# Strand Edge and Flanking Loops: A Minibinder for an Amino-Acid Acetyltransferase

How does a small protein hold on to the edge of a β-sheet? Backbone groups there need hydrogen-bond partners in register, while neighboring side chains mix greasy surfaces with charges. That was the problem posed by our target, an amino-acid acetyltransferase from Actinomycetes. Every structure and every effect on binding described here came from computation, not from experiment.

The target sequence was: MTRTIRDYTAADEASWLRCRVLSFLNTPYFDDVRQTKPEIPGLGFELVATDDSGAVLGVMDVTVDDDLATIDTVAVHPDHQHQGHGRALLAEAQARARALGLTTLDAWTRDLPDTLRWYRAMGFSESSHYLHVYANYYTEPGEPDRAIGSRRPGLKPMAAFLHASLDEEQQLRDEFTRIHVCRRFTQPL

The starting binder, 66 residues long, was: VPAFSYLATFRPEGSPPRHPRGAYVMLRLDTPEELDEDEVIDLVVESGLDLEVDRDSVRVRRVPRR

The two are predicted to dock like this:
Amino acid sequence: MTRTIRDYTAADEASWLRCRVLSFLNTPYFDDVRQTKPEIPGLGFELVATDDSGAVLGVMDVTVDDDLATIDTVAVHPDHQHQGHGRALLAEAQARARALGLTTLDAWTRDLPDTLRWYRAMGFSESSHYLHVYANYYTEPGEPDRAIGSRRPGLKPMAAFLHASLDEEQQLRDEFTRIHVCRRFTQPL
Amino acid sequence: VPAFSYLATFRPEGSPPRHPRGAYVMLRLDTPEELDEDEVIDLVVESGLDLEVDRDSVRVRRVPRR
Repeated sequence: MTRTIRDYTAADEASWLRCRVLSFLNTPYFDDVRQTKPEIPGLGFELVATDDSGAVLGVMDVTVDDDLATIDTVAVHPDHQHQGHGRALLAEAQARARALGLTTLDAWTRDLPDTLRWYRAMGFSESSHYLHVYANYYTEPGEPDRAIGSRRPGLKPMAAFLHASLDEEQQLRDEFTRIHVCRRFTQPL
Repeated sequence: VPAFSYLATFRPEGSPPRHPRGAYVMLRLDTPEELDEDEVIDLVVESGLDLEVDRDSVRVRRVPRR
């Protein structure tokens, strides 16, 4: 089997969506499901790793802002992991980002041990972190009220997705059911 | 006796640095009288929440009464 790293095209969409959703299934992104491939906002590039049949084995969408390249999405099909597809996608992304004159490559990811090990093995260092906090009435009716504090009568908070400092992790885990640490990984280009 | 229901979502002011998922809050408002979109937005902005509301981010949808 020969792996190809190339630009995403519209013909890839069904295979791209399958690769992404399966890759996310057993991660903190399990509920991040798309029915169509989102276009990257603004400048950037969209890479796929494909087999001989054109099936998508891995994906990497990169956005560009100023001197910064950001990995918006990276996923490797779970049946094809540990075969170097993620490394190959990254190598191509680095080459393209350097050719554009960019100076920094970063990514944000929720904690998952294998994912954190991968970023560190690829030469990234953690440069920032914070919390993603979910509040959901149907998980526990009190969560949304705890998230927003006071409110006028007649408004019923049903859900919130909020950011918070990692310094508050223990207190927030006592109050909310679903919290993820989100880490920024950065490398110089 | 409320006869009309709305869902409103908004983004809190002062959101953290760039991130693929922006913060949001979802509120339900049940009212005895029908409101237009601007009236619902005004109520959300004037809600007394501890979070500051980004008015331009407010999106309103009328939903079935429960």

In the starting model, binder residues 24 to 28, in its second strand, paired with target residues 156 to 161. On one flank, a binder loop brought His19 to an aromatic patch, and Arg18 and Arg21 to the target's Asp65 and Asp32. On the other, the binder's first helix and the following loop met target residues 148 to 152. A script chose the substitutions, building each variant on the incumbent, the best design so far.

## The two flanks

The interface score for p.Pro16His/p.Glu46Gln/p.Asp50Phe was predicted to be far worse than that of the starting design. Binder Pro16 had rested on target His163, Glu46 had grazed target Arg152, and Asp50 had hydrogen-bonded to target Ser150. The variant could not be placed reliably, so the cause remained open.

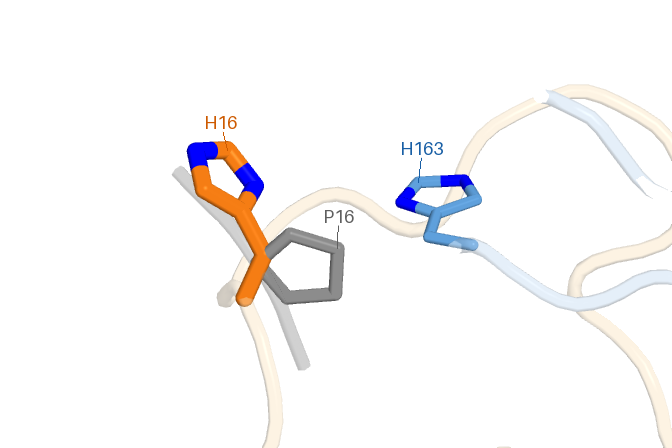
Here p.Pro16His is overlaid on the earlier pose near His163, with the old side chain gray, the new one orange and target residues blue. Only one of the repeated predictions is pictured each time, with dashes for its possible hydrogen bonds; a bond that most other predictions lack is treated as absent in the text.

Versus the incumbent, p.Glu46Ser was predicted to bind about equally well. Serine brushed target Arg152 just as glutamate had, suggesting that this helix side chain contributed little. Elsewhere, binder Pro16 left target His163 and binder His19 lost a hydrogen bond. The starting design stayed.

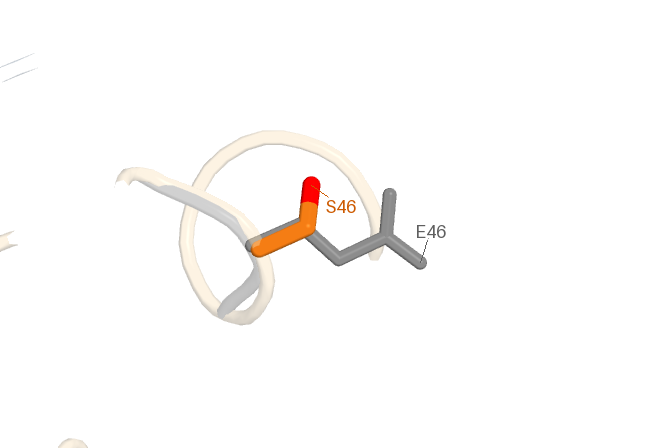
The p.Glu46Ser substitution is shown with no target residue near enough to draw.

Now, when it came to p.His19Leu/p.Ser47Ala/p.Leu49Ile, predicted binding got far better, and all three were carried forward. Leu19 gave up histidine's hydrogen bonds to target Tyr130 and His132 but still lay against target Trp108, Tyr130 and His163, and binder Pro20 joined it on the first two rings. Ala47 lost a backbone hydrogen bond to target Arg152, while Ile49 kept contact with target Ile148. A nonpolar pair plausibly suited the aromatic patch, although no substitution was tested alone.

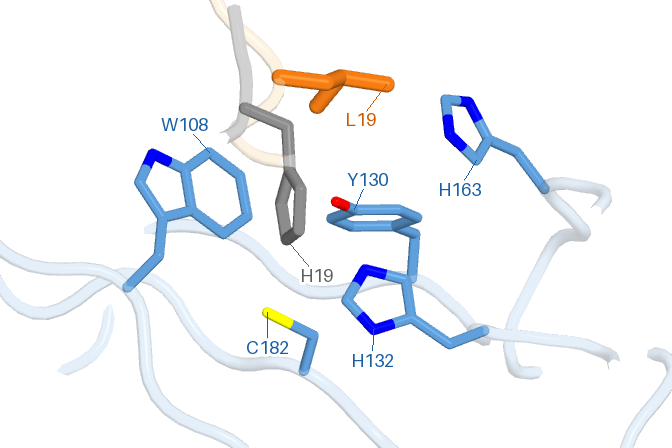
The p.His19Leu substitution is shown among target Trp108, Tyr130, His132, His163 and Cys182.

## The paired strand

For p.Tyr24Arg/p.Ala47Thr, the computed interface was far worse than the incumbent's. Tyr24 had met target Phe161 through both backbone hydrogen bonding and packing, whereas Ala47 had only skimmed the target. No dependable complex emerged, perhaps because arginine replaced an aromatic ring poorly.

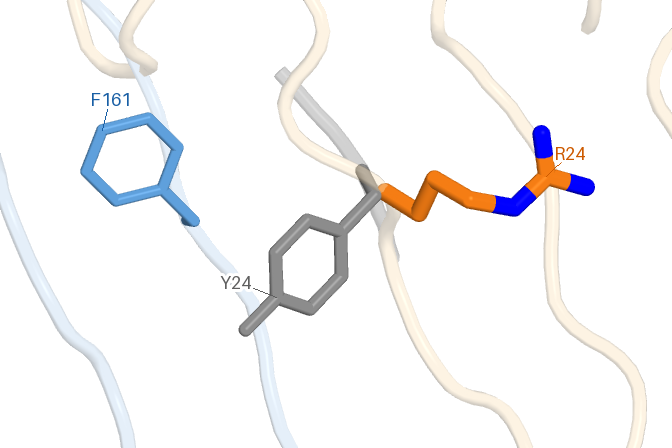
Here p.Tyr24Arg is overlaid on the earlier pose beside target Phe161.

Against the incumbent, p.Tyr24Glu/p.Asp50Glu was expected to bind far worse. Asp50 had formed a salt bridge with target Arg151, and glutamate preserved its charge. Trading Tyr24's ring for a carboxylate beside target Phe161 seemed the harsher change, but no trustworthy model was available to confirm it.

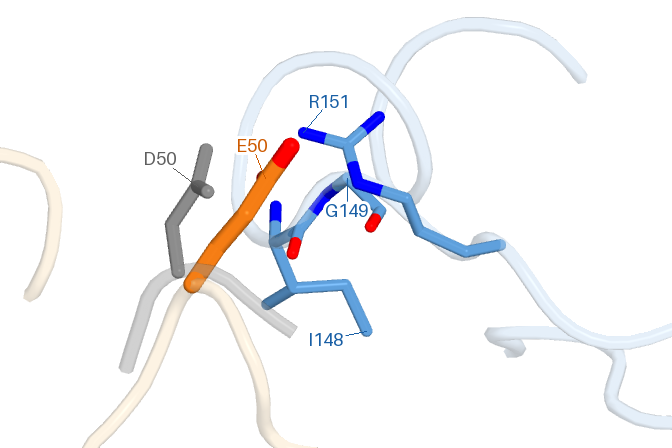
Here p.Asp50Glu is overlaid on the earlier pose near target Ile148, Gly149 and Arg151.

With p.Val25Ala/p.Leu27His/p.Leu43Val, modelled binding got far worse. Val25 had covered target Ile148, Leu27 had covered target Leu155 and Pro157, and the helix's Leu43 had just reached target Arg152. Placement became uncertain, possibly because the strand's greasy face had lost bulk and gained polarity.

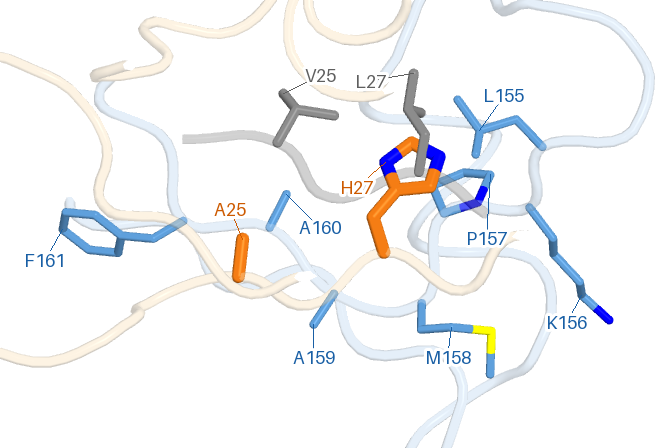
The p.Leu27His/p.Val25Ala pair is shown along target Leu155 through Phe161.

## The loop after the helix

The interface score for p.Asp50Lys was predicted to be better than the incumbent's, and lysine was kept. The salt bridge to target Arg151 disappeared, but Lys50 retained the backbone pairing with target Ile148, leaned against that residue, and hydrogen-bonded to the backbone of target Arg146. Binder Ala47 also gained a backbone bond to target Arg151. Lysine's long hydrocarbon stem and terminal donor apparently offered more than the ion pair had.

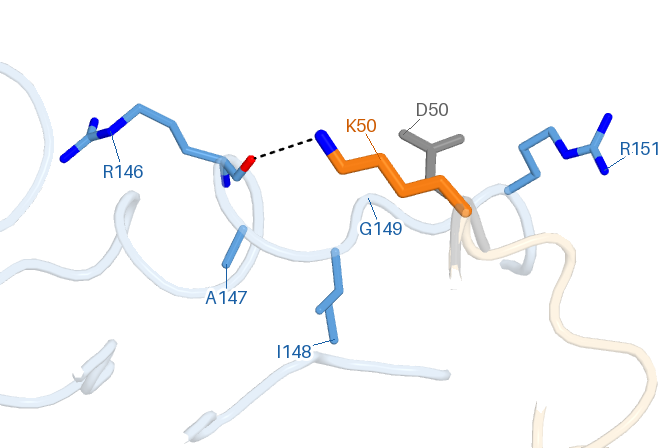
The p.Asp50Lys substitution is shown with target Arg146, Ala147, Ile148, Gly149 and Arg151.

Versus this new incumbent, p.Ile49Glu was predicted to bind far worse. Isoleucine had nestled against target Gly149 and Ser150; glutamate instead contacted target Arg151, without forming a salt bridge. This single substitution suggested that position 49 needed nonpolar bulk, despite the positive charge nearby.

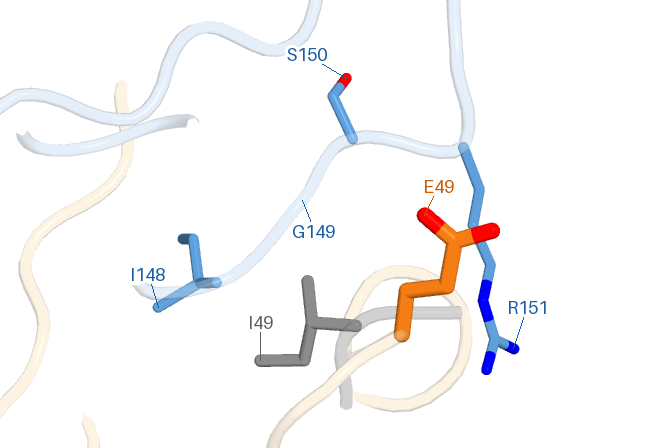
The p.Ile49Glu substitution is shown beside target Ile148 through Arg151.

As for p.Leu27Val/p.Gly48Val/p.Val58Gly, computed binding got far worse, and no reliable arrangement was found. Shortening Leu27 may have loosened its fit against target Leu155 and Pro157. Gly48 had scarcely met target Arg151 and Val58 had made no steady target contact, though either change could have disturbed the binder's own shape.

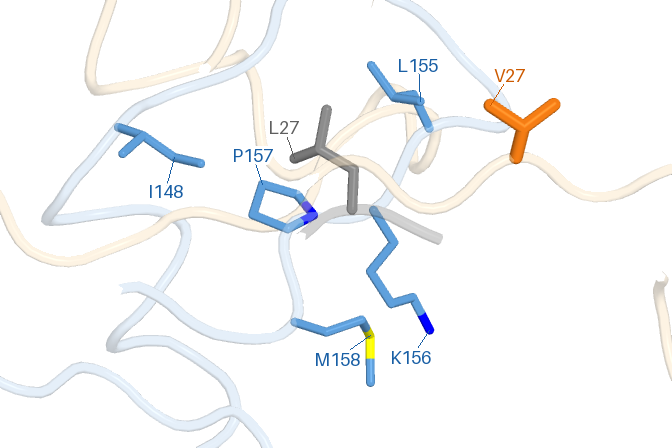
Here p.Leu27Val is overlaid on the earlier pose near target Ile148 and Leu155 through Met158.

## The strand's ends and the neighboring helix

The modelled interface for p.Ala23Leu/p.Arg28Lys was far worse than the incumbent's. Lys28 preserved arginine's backbone bond to target Lys156 and its contact with target Met158, and Leu23 added target Phe161 to its neighbors. However, binder Pro20 left target Trp108, and binder Arg21 lost target Tyr29 and its salt bridge to target Asp32. The bulkier leucine may have displaced that loop.

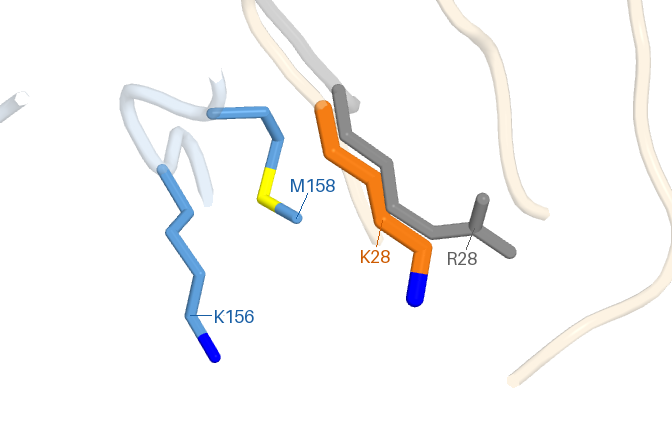
The p.Arg28Lys substitution is shown with target Lys156 and Met158.

Compared with the incumbent, p.Leu43Glu/p.Glu46Asp/p.Ile49Glu was expected to bind far worse. Leu43 had lain against target Arg152, which Asp46 now merely grazed, and neither new glutamate held a steady target contact. The hydrogen bonds from binder Ala47 to target Arg151 and from binder Lys50 to target Arg146 also vanished. Glu49 had already been costly alone, so the other two were hard to judge.

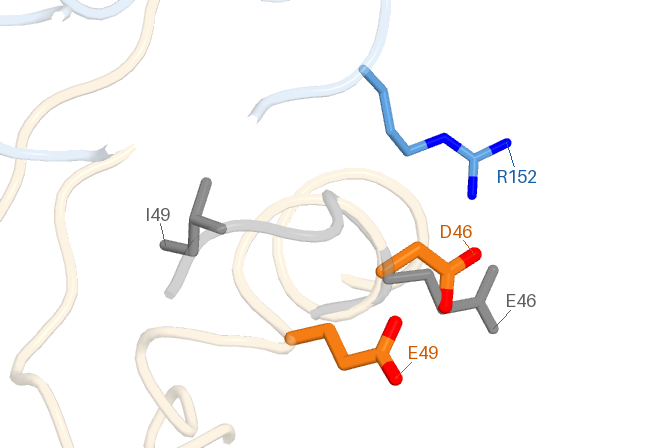
The p.Ile49Glu/p.Glu46Asp pair is shown near target Arg152, with the old binder overlaid on the new pose.

When it came to p.Arg21Asn/p.Gly22Leu/p.Val25Tyr, predicted binding got far worse, with no credible docking. Arg21 had bridged to target Asp32 while lying against target Tyr29, His132 and Phe161, a difficult job for short, neutral asparagine. Losing flexible Gly22, or crowding target Ile148 with Tyr25, could also have contributed.

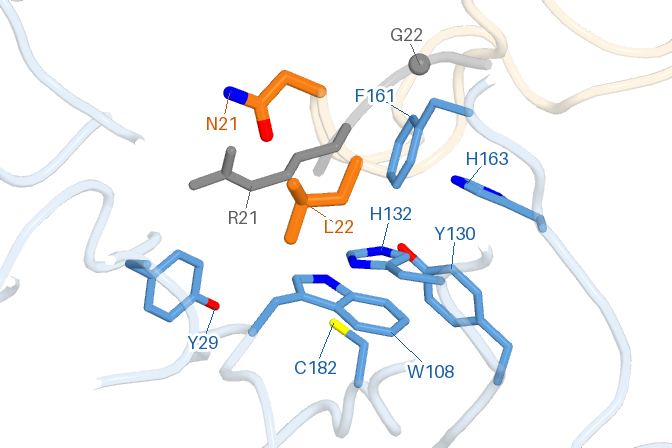
The p.Arg21Asn/p.Gly22Leu pair is shown with target residues including Tyr29, His132, Phe161 and His163.

The interface score for p.Tyr24Asp/p.Ala47Val was predicted to be far worse than the incumbent's. Asp24 lost both the backbone pairing and the packing with target Phe161. The binder shifted: Val47 bonded to the backbone of target Gly149 instead of Arg151, and binder Arg21 lost its salt bridge. This again pointed toward a need for tyrosine's ring, without isolating it.

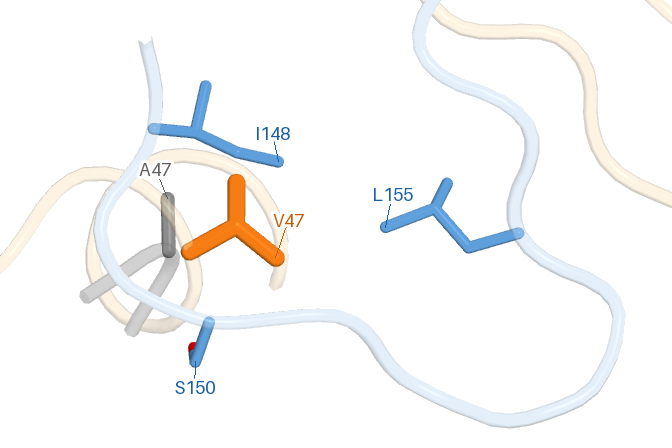
Here p.Ala47Val is shown near target Ile148, Ser150 and Leu155, with the old binder overlaid on the new pose.

Versus the incumbent, p.Arg21His/p.Asp30Lys was computed to bind far worse, and its position was unresolved. Histidine probably lacked the reach and charge to engage target Asp32. Binder Asp30 had bonded to target Gly154 through its backbone, so that contact said little about lysine's effect.

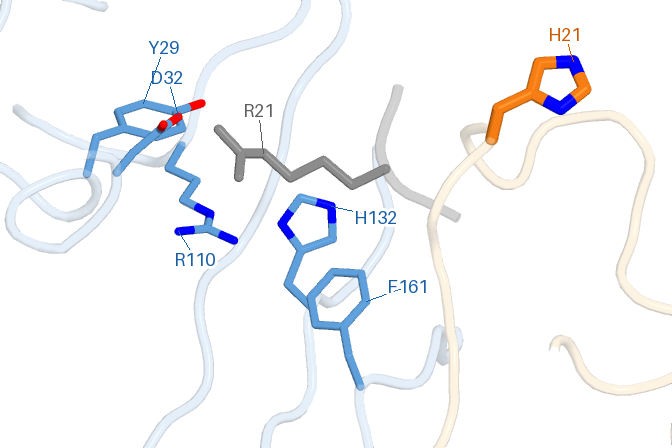
Here p.Arg21His is overlaid on the earlier pose among target Tyr29, Asp32, Arg110, His132 and Phe161.

With p.Pro12Gly/p.Leu29Ile, predicted binding got far worse. Pro12 had only brushed target Leu162, while Leu29 had sat against target Leu155. No convincing complex resulted, and those contacts did not explain so large a loss.

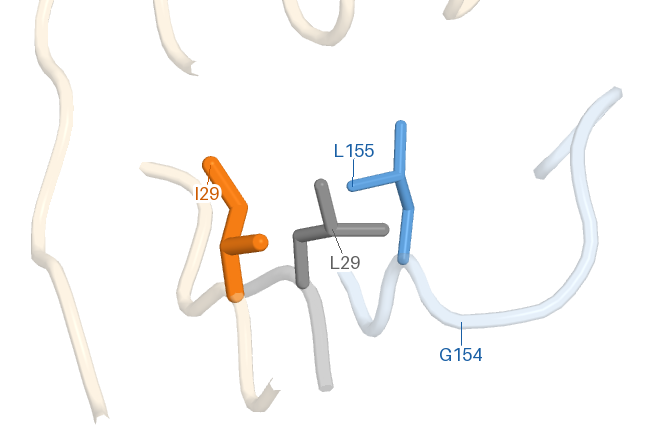
The p.Leu29Ile substitution is shown beside target Gly154 and Leu155.

## Around target Ile148 and Arg151

The computed interface for p.Gly48Val/p.Leu51Val was better than the incumbent's, and both were carried forward. Val48 touched the target only lightly, and Val51 kept leucine's contact with target Ile148. The gains appeared nearby: binder Ile49 paired with the backbone of target Gly149 and contacted target Arg151, which also gained a backbone hydrogen bond with binder Glu46. The β-branched valines may have shaped the loop favorably. Val48 had earlier appeared in a rejected variant, so its context evidently mattered.

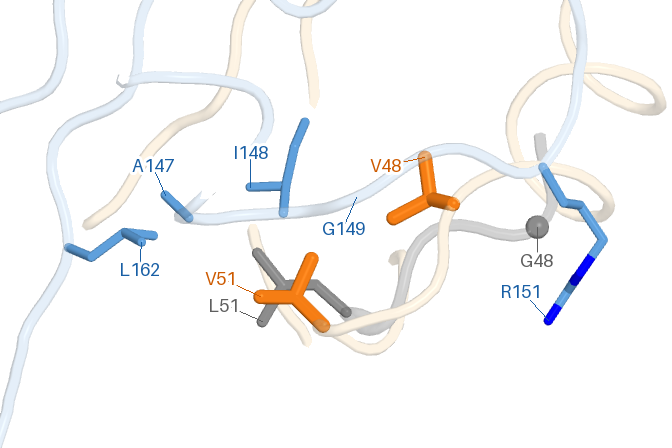
The p.Gly48Val/p.Leu51Val pair is shown with target Ala147, Ile148, Gly149, Arg151 and Leu162.

Against that incumbent, p.Val48Glu/p.Lys50Gly was predicted to bind worse. Gly50 kept the backbone bond to target Ile148 but lost lysine's packing and its bond to target Arg146, while Glu48 only skimmed target Ser150 and Arg151. Binder residues 46, 47 and 49 lost backbone hydrogen bonds too, consistent with a slacker loop.

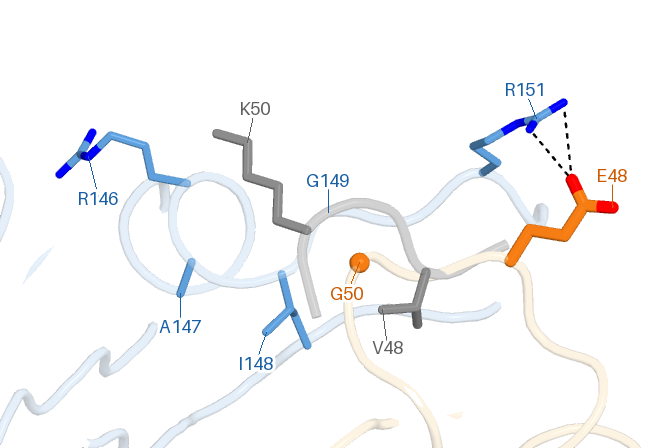
The p.Lys50Gly/p.Val48Glu pair is shown with target Arg146 through Gly149, and Arg151.

Now, for p.Arg28Glu/p.Ala47Met, modelled binding got far worse, with no secure placement. Arg28 had paired with the backbone of target Lys156 and lain along target Met158; Ala47 had bonded to the backbone of target Arg151. Either the charge reversal or the added bulk at that close approach could have been responsible.

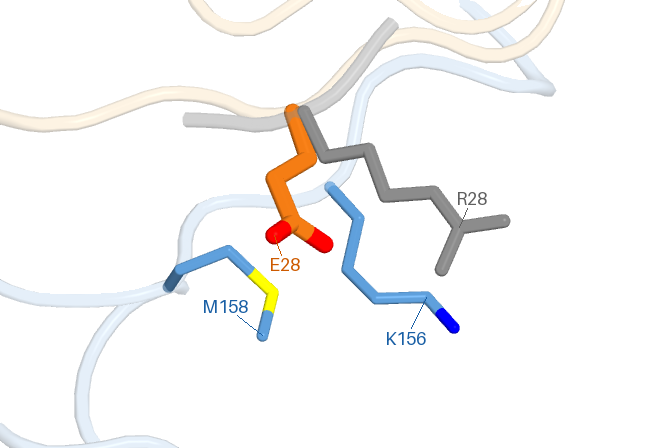
Here p.Arg28Glu is overlaid on the earlier pose beside target Lys156 and Met158.

## The whole interface

The best design overall carried p.His19Leu/p.Ser47Ala/p.Gly48Val/p.Leu49Ile/p.Asp50Lys/p.Leu51Val. Its interface was modelled with confidence, and it was predicted to bind far better than the start.

Its sequence was: VPAFSYLATFRPEGSPPRLPRGAYVMLRLDTPEELDEDEVIDLVVEAVIKVEVDRDSVRVRRVPRR

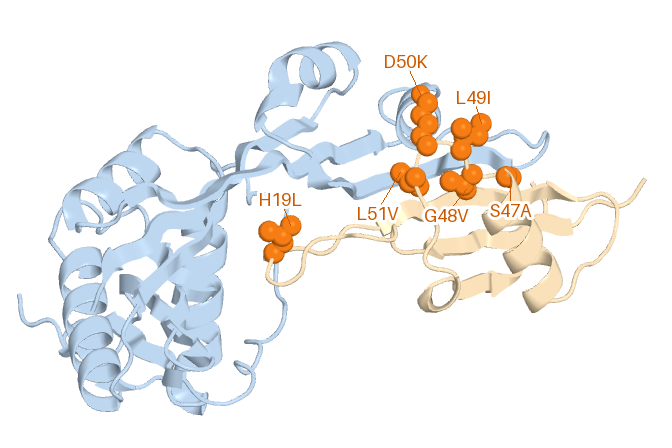
The final complex is shown with the target pale blue, the binder pale orange and side chains that differ from the start as orange spheres.

So what did this target want? The predictions favored a binder strand paired with target residues 154 to 161, carrying aromatic Tyr24, nonpolar Val25, Leu27 and Leu29, and long-chained Arg28. On one flank, they favored nonpolar Leu19 and Pro20 over target Trp108 and Tyr130, with binder Arg21 reaching target Asp32. On the other, they favored a small Ala47, β-branched nonpolar residues at 48, 49 and 51, and Lys50 extended toward the target's backbone.

They disfavored variants that put charge at binder position 24, shortened Arg21, trimmed the strand's greasy face, or enlarged Ala23 or Ala47, although those lessons all came from combined substitutions. The cleanest evidence came from positions 49 and 50: even beside target Arg151, the predictions preferred close packing and hydrogen bonds to the backbone over an acidic side chain.